Researcher: The target is a bacterial protein tyrosine phosphatase: MELTAPYDNPYQGDTARVLFVCSVGLLRSPTAAAYFSGQGYNTRSCGSSVGMALIPISANLIEWAHQIVFMRYENKRETLALFQESDTVRDAIERKSVVFGIEDDFNYMQPELISELESCKHKLISVSRS

The starting design is a 71-residue minibinder: NKLKKELEKQFDEILEPFLGYVKPLDNADKIPKPIENAYYQARAFFYELLKHGELKLYKKFQKIVHKELSQ

Where do they meet?

Modeller: Every structure and binding effect described here is computed, not measured. The binder's three helices cover a site made largely of loops. Binder F18, Y21 and V22 in helix 1 lie against the patch around target L54 and I55. Helix 2 sets Y39, Y40, R43, F46 and Y47 across a surface including target L26, L27, P30 and Y108. In helix 3, Y58, K59, Q62 and H66 hydrogen-bond to the target backbone from G51 to L54.

Researcher: Does Y47→F + Y58→S + H66→N reduce the binder's hold on the target?

Modeller: Yes, the predicted hold is greatly reduced. Binder Y47 rested on target L27, while Y58 and H66 bonded to the target backbone. The shorter serine and asparagine may not reach, but the variant has no reliable pose. The starting design remains the incumbent, our best so far.

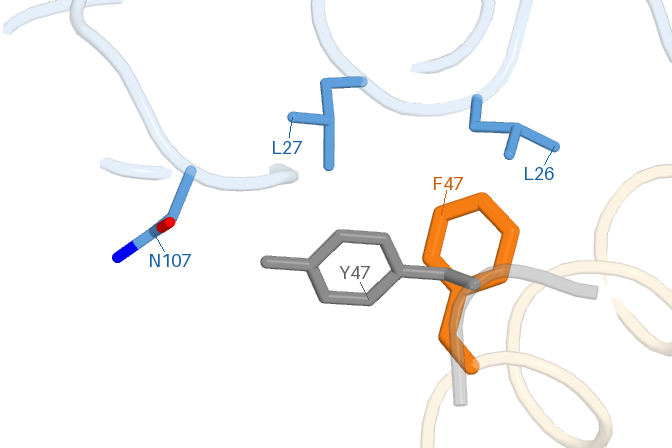
Y47→F overlaid on the earlier pose near target L26, L27 and N107, with the old side chain gray, the new one orange and target residues blue. Dashes in these pictures mark polar contacts in a single prediction; a bond that most other predictions lack is treated as absent in the text.

Researcher: What is the expected affinity change for A28→K?

Modeller: A predicted increase, making this the incumbent. This binder loop position keeps its contact with target R17 and its backbone bond to target N42, and binder K30 gains a bond to the backbone of target S37. That may outweigh placing a positive charge beside an arginine.

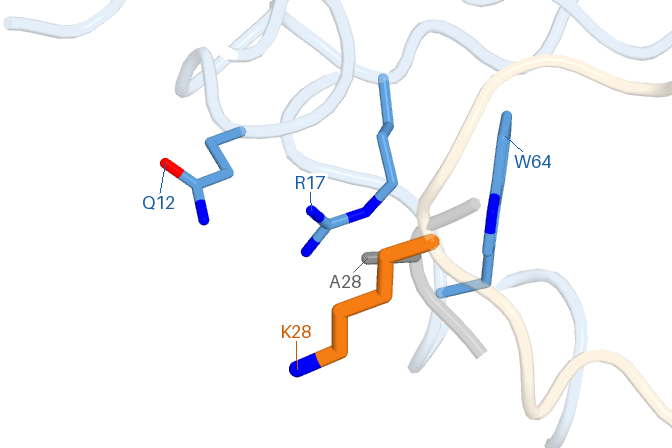
A28→K with target Q12, R17 and W64.

Researcher: What is the expected binding outcome of V22→E + Y40→W + Y58→F?

Modeller: Probably much diminished binding, with no dependable pose. The mutations put a charge where valine met target I55, enlarge the ring against target P30 and A34, and remove a hydroxyl beside the backbone of target M52. Any could be responsible.

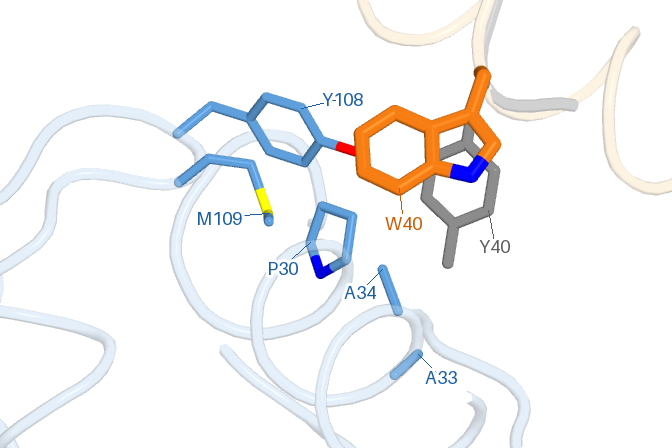
Y40→W overlaid on the earlier pose, near target P30, A34 and Y108.

Researcher: Is complex formation favoured or disfavoured by E36→N + R43→I?

Modeller: Strongly disfavoured in the prediction. Isoleucine still touches target L26, P30 and Y108, but cannot make arginine's hydrogen bond to the L26 backbone, and the pose shifts. Binder E36 only grazed the target, so losing the arginine seems the likelier cause, though it is not isolated.

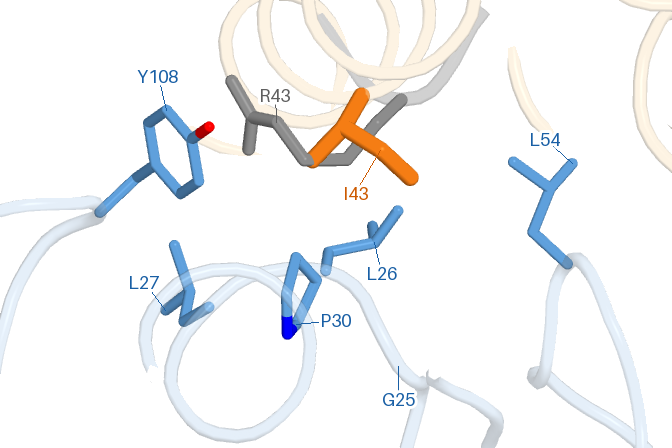
R43→I with target L26, P30 and Y108.

Researcher: Would R43→Y + L55→F + Q62→F tighten or loosen the grip?

Modeller: Loosen it greatly, by prediction, leaving no trustworthy pose. Binder R43 bonded to the backbone of target L26, and Q62 to that of target G51 and A53, while L55 touched target M52. Bulky rings plausibly sacrifice those bonds and crowd the site.

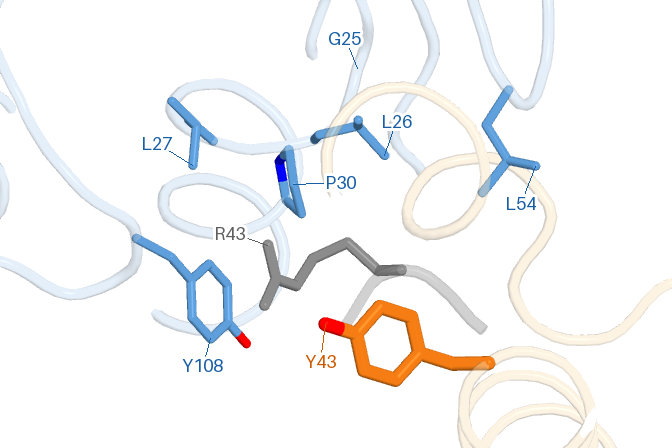
R43→Y overlaid on the earlier pose, near target L26, P30 and Y108.

Researcher: Does F18→E + Y40→S + H66→M weaken the hold?

Modeller: Yes, the modelled hold is far weaker, and the binder's placement is uncertain. Glutamate presumably suits hydrophobic target L54 and I55 poorly, serine cannot cover target P30 as tyrosine did, and methionine lacks histidine's ability to bond to the target backbone.

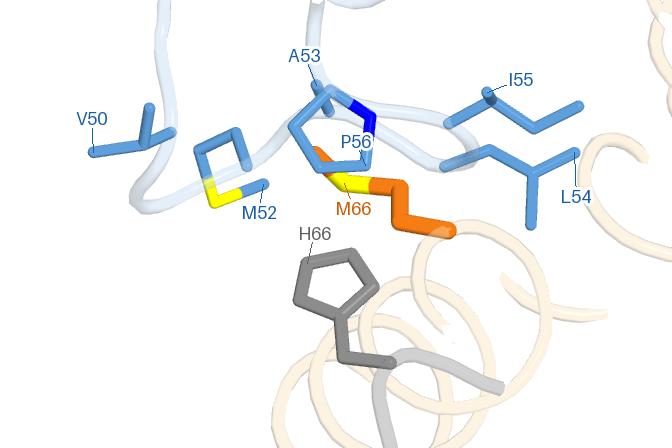
H66→M overlaid on the earlier pose, near target A53, L54 and P56.

Researcher: How is affinity expected to change with K30→Y?

Modeller: A decrease is predicted. The tyrosine bonds to target T15 and the backbone of target G40, but the bond to target S37 goes, and binder L55 leaves target M52. New hydrogen bonds need not bring a net gain.

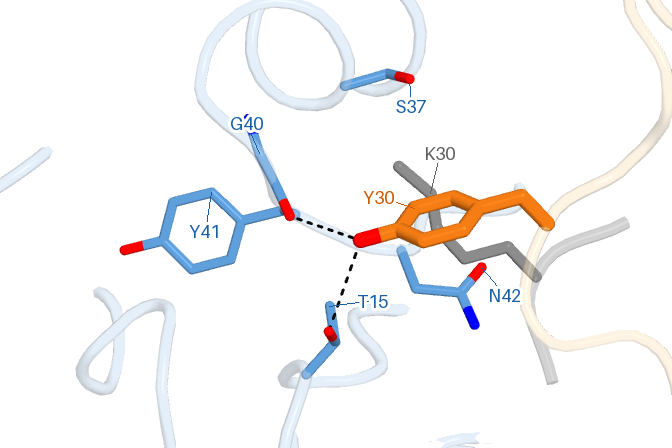
K30→Y with target T15, S37, G40 and N42.

Researcher: What binding outcome is expected from K28→P + H66→N?

Modeller: Probably much poorer binding. Proline, which has no backbone NH, loses the bond to target N42 and the packing against target R17. Asparagine only skims the loop where histidine bonded to target A53 and L54. Both losses may matter.

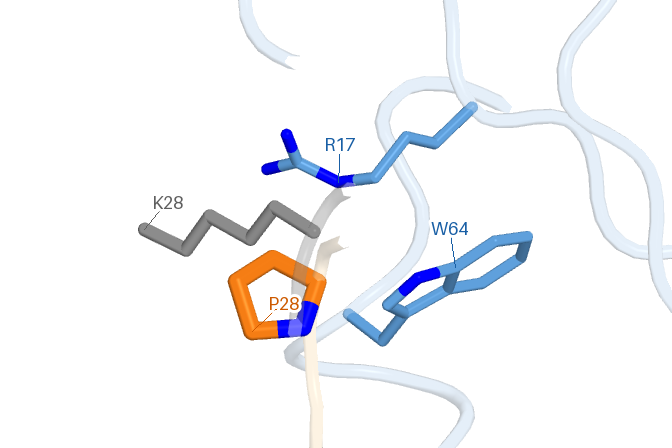
K28→P with target R17 and W64.

Researcher: Does P24→W + K30→Y + E54→A favour or disfavour the complex?

Modeller: It is predicted to favour it, and all three mutations enter the incumbent. Binder W24 grazes target R44, Y30 lies against target Q12, and A54 makes no lasting contact. Nearby, binder L25 gains a backbone bond to target R44 and packing against target I55, and binder D26 bonds to target N60. Since K30→Y alone fared worse, its companions apparently change the context, perhaps by resettling the end of helix 1.

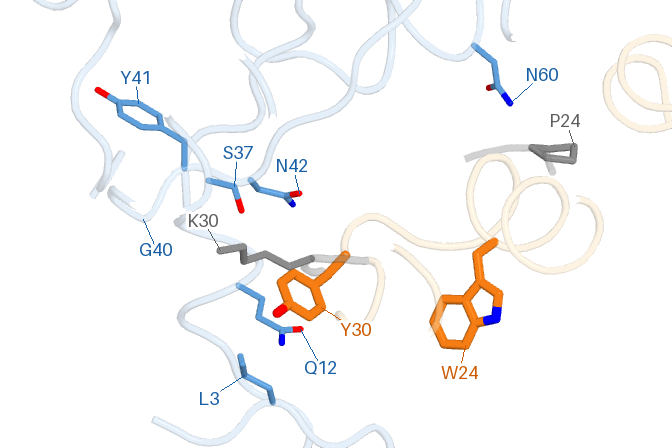
K30→Y and P24→W with target Q12, N42 and N60.

Researcher: Would K33→I + Y40→R + R43→K tighten or loosen the grip?

Modeller: Loosen it sharply, with no convincing pose predicted. Binder K33 bonded to target S37, Y40 covered target P30 and A34, and R43 bonded to target L26. Lysine keeps arginine's charge without its hydrogen-bonding geometry, but the three effects cannot be separated.

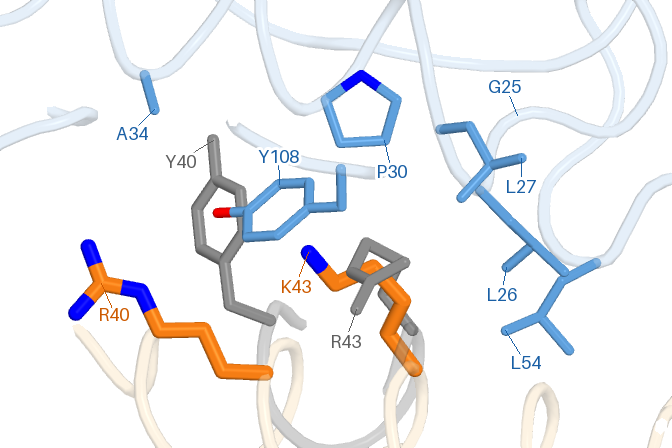
R43→K and Y40→R with target L26, P30, A34 and Y108.

Researcher: Does K56→D reduce the hold?

Modeller: No, the predicted hold is about the same, and the incumbent stays. Neither side chain at this helix 3 position steadily touches the target, which probably explains why reversing the charge is tolerated.

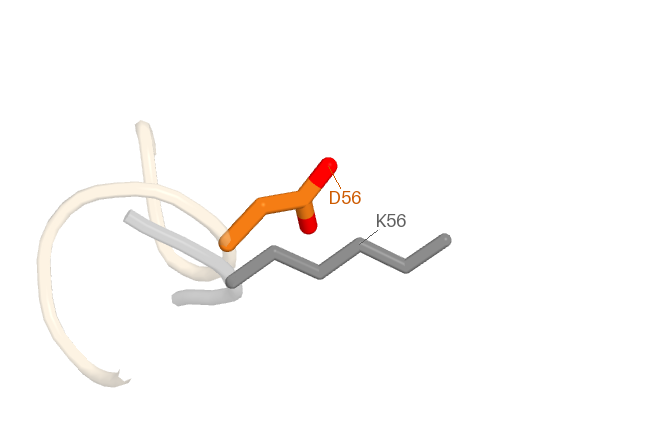
K56→D, with no target residue close enough to draw.

Researcher: What affinity change is expected for L25→F + L69→Y?

Modeller: A large predicted decrease, without a reliable pose. Binder L25 fitted against target R44 and I55, while L69 just brushed target P56. The larger rings may not fit at one or both places.

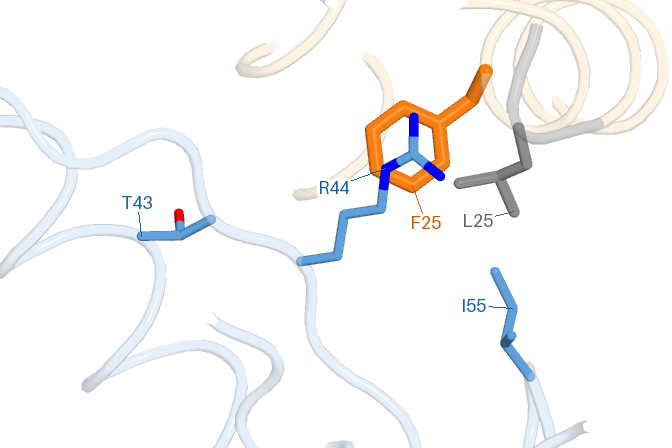
L25→F overlaid on the earlier pose, near target T43, R44 and I55.

Researcher: What is the expected outcome of F18→Y + E36→N + L50→F?

Modeller: Probably much diminished binding. Binder Y18 still meets target L54 and I55, F50 packs more fully against target L26 and M52, and N36 loses a faint contact. These local changes explain little, though elsewhere binder D29 loses its salt bridge to target R17, and D26 its bond to target N60.

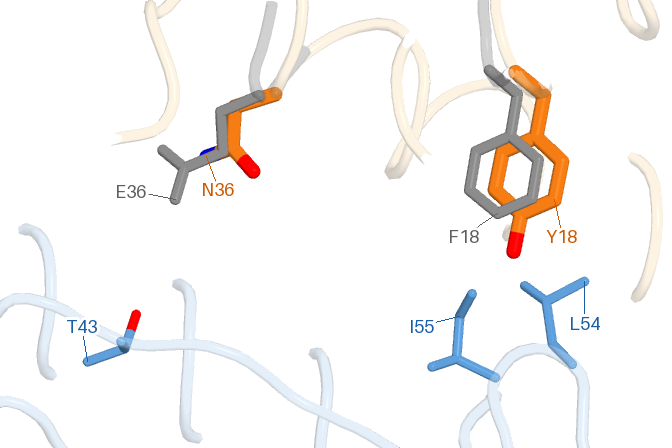
F18→Y and E36→N with target T43, L54 and I55.

Researcher: Is complex formation favoured or disfavoured by F46→Q?

Modeller: Heavily disfavoured, as computed. Glutamine still reaches target L26 and L54, but in this setting a polar amide is probably a poor substitute for a ring between two leucines.

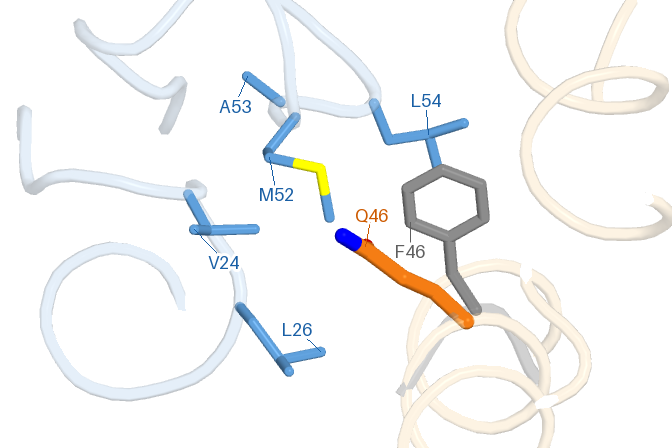
F46→Q with target L26, M52 and L54.

Researcher: Would Y30→L + F46→W tighten or loosen the grip?

Modeller: The modelled grip loosens greatly. Leucine adds contact with target Y11 and tryptophan with target A53, but the pose moves, separating binder Y21 from target I55 and binder D29 from target R17 and W64. The larger ring may be levering the binder aside.

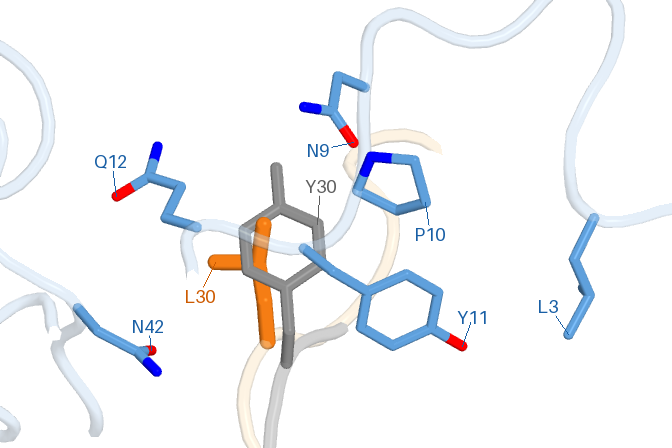
Y30→L with target Y11 and Q12.

Researcher: Does Y39→M + F46→Q reduce the hold?

Modeller: No, the predicted hold becomes firmer, and both mutations join the incumbent. Binder Y39 bonded to target G25 and S45 and lay against target P30 and I55. Methionine merely brushes target S45 and L54, and Q46 retains only target L26. Because F46→Q alone fared far worse, Y39→M makes the difference in this pairing, although the sparser contacts do not explain why.

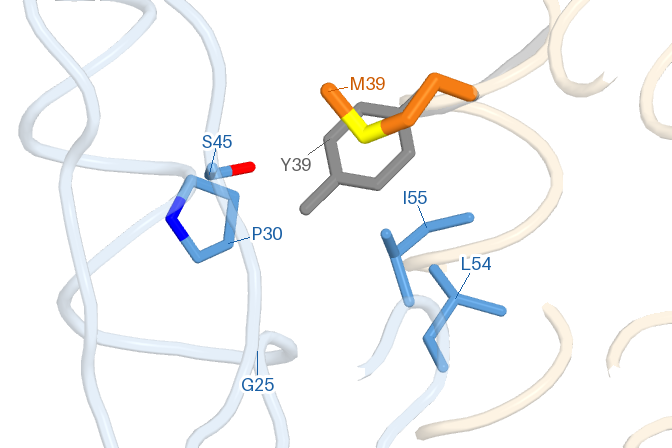
Y39→M with target G25, P30, S45, L54 and I55.

Researcher: What is the expected affinity change for H66→G?

Modeller: A large computed decrease, with no settled pose. Histidine bonded to the backbone of target A53 and rested on target P56. Glycine removes that side chain and may also destabilise helix 3.

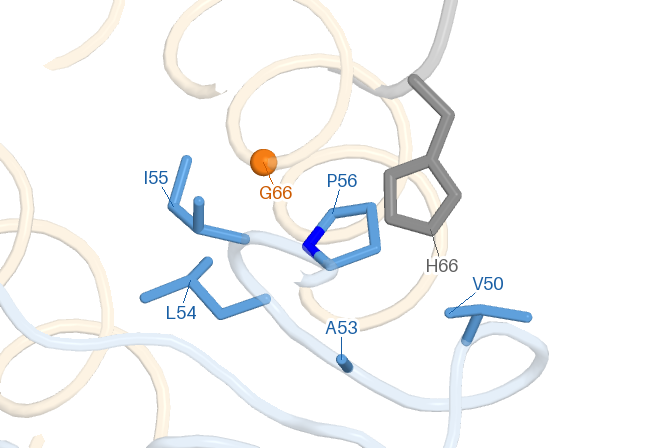
H66→G overlaid on the earlier pose, near target A53 and P56.

Researcher: What binding outcome is expected of E36→Y?

Modeller: Probably far weaker binding. Glutamate hardly touched target T43, whereas tyrosine reaches target P10. The binder shifts, losing its I31, K33 and Y40 interactions with target R44, S37 and P30 respectively. The new contacts seem a poor exchange.

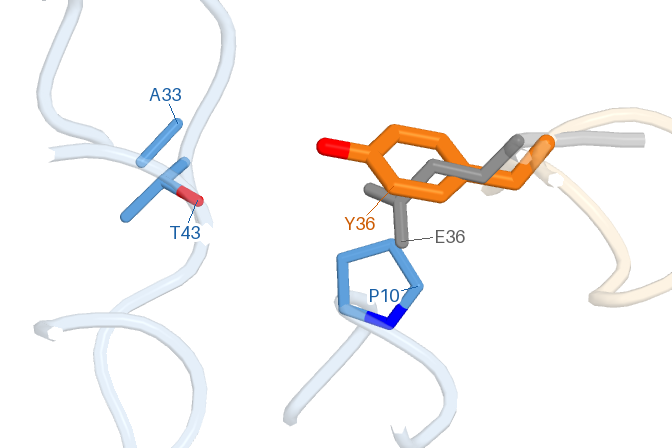
E36→Y with target P10, A33 and T43.

Researcher: Does K33→L + Y58→M + Q62→R favour or disfavour the complex?

Modeller: The prediction strongly disfavours it and offers no credible pose. Binder K33 bonded to target Y11 and S37, while Y58 and Q62 bonded to the backbone of target M52 and G51. Leucine and methionine cannot donate such bonds, and arginine may be too long.

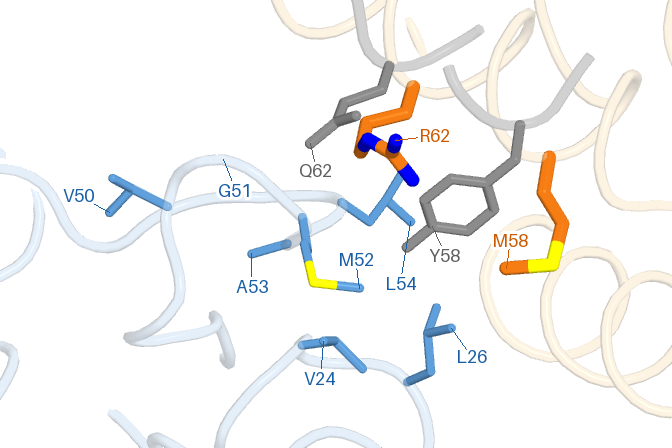
Q62→R and Y58→M with target G51, M52 and A53.

Researcher: Which design is best overall?

Modeller: The incumbent carrying P24→W + A28→K + K30→Y + Y39→M + F46→Q + E54→A, predicted to bind far better than the start: NKLKKELEKQFDEILEPFLGYVKWLDNKDYIPKPIENAMYQARAFQYELLKHGALKLYKKFQKIVHKELSQ

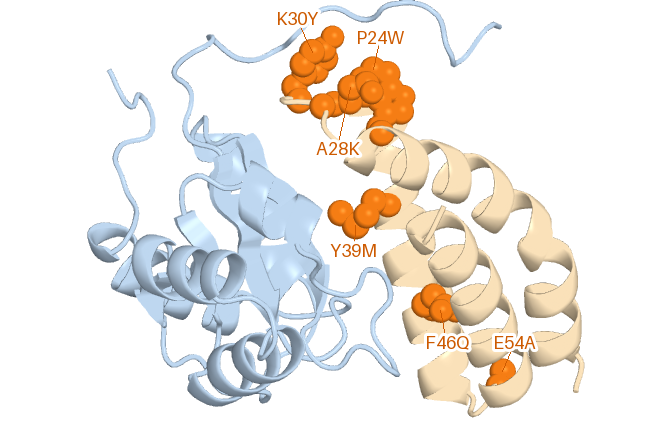
The final complex, with the target pale blue, the binder pale orange and side chains that differ from the start as orange spheres.

Researcher: What does this target want from a binder?

Modeller: The predictions favour hydrophobic cover combined with hydrogen bonds to exposed backbone. Binder F18, Y21 and L25 cover target I55, Y40 covers target P30 and A34, and Y47 meets target L27. Binder R43, Y58, K59, Q62 and H66 supply donors long enough to reach the backbone of target L26 and G51 to A53. Of all these, only H66 is changed alone, so support for the others comes from contacts and combined mutations.

They also favour a binder stretch from L25 to K33 that lies close to the target, with backbone bonds to target R44 and a salt bridge from binder D29 to target R17. Binder positions 39 and 46 are best chosen together: phenylalanine at 46 suits Y39, while glutamine is favoured only alongside M39.

The predictions argue against stripping the donors, putting charges on the hydrophobic patch, or adding aromatic bulk at binder positions 25, 36 and 46. At this site, extra contacts often come at the expense of existing ones.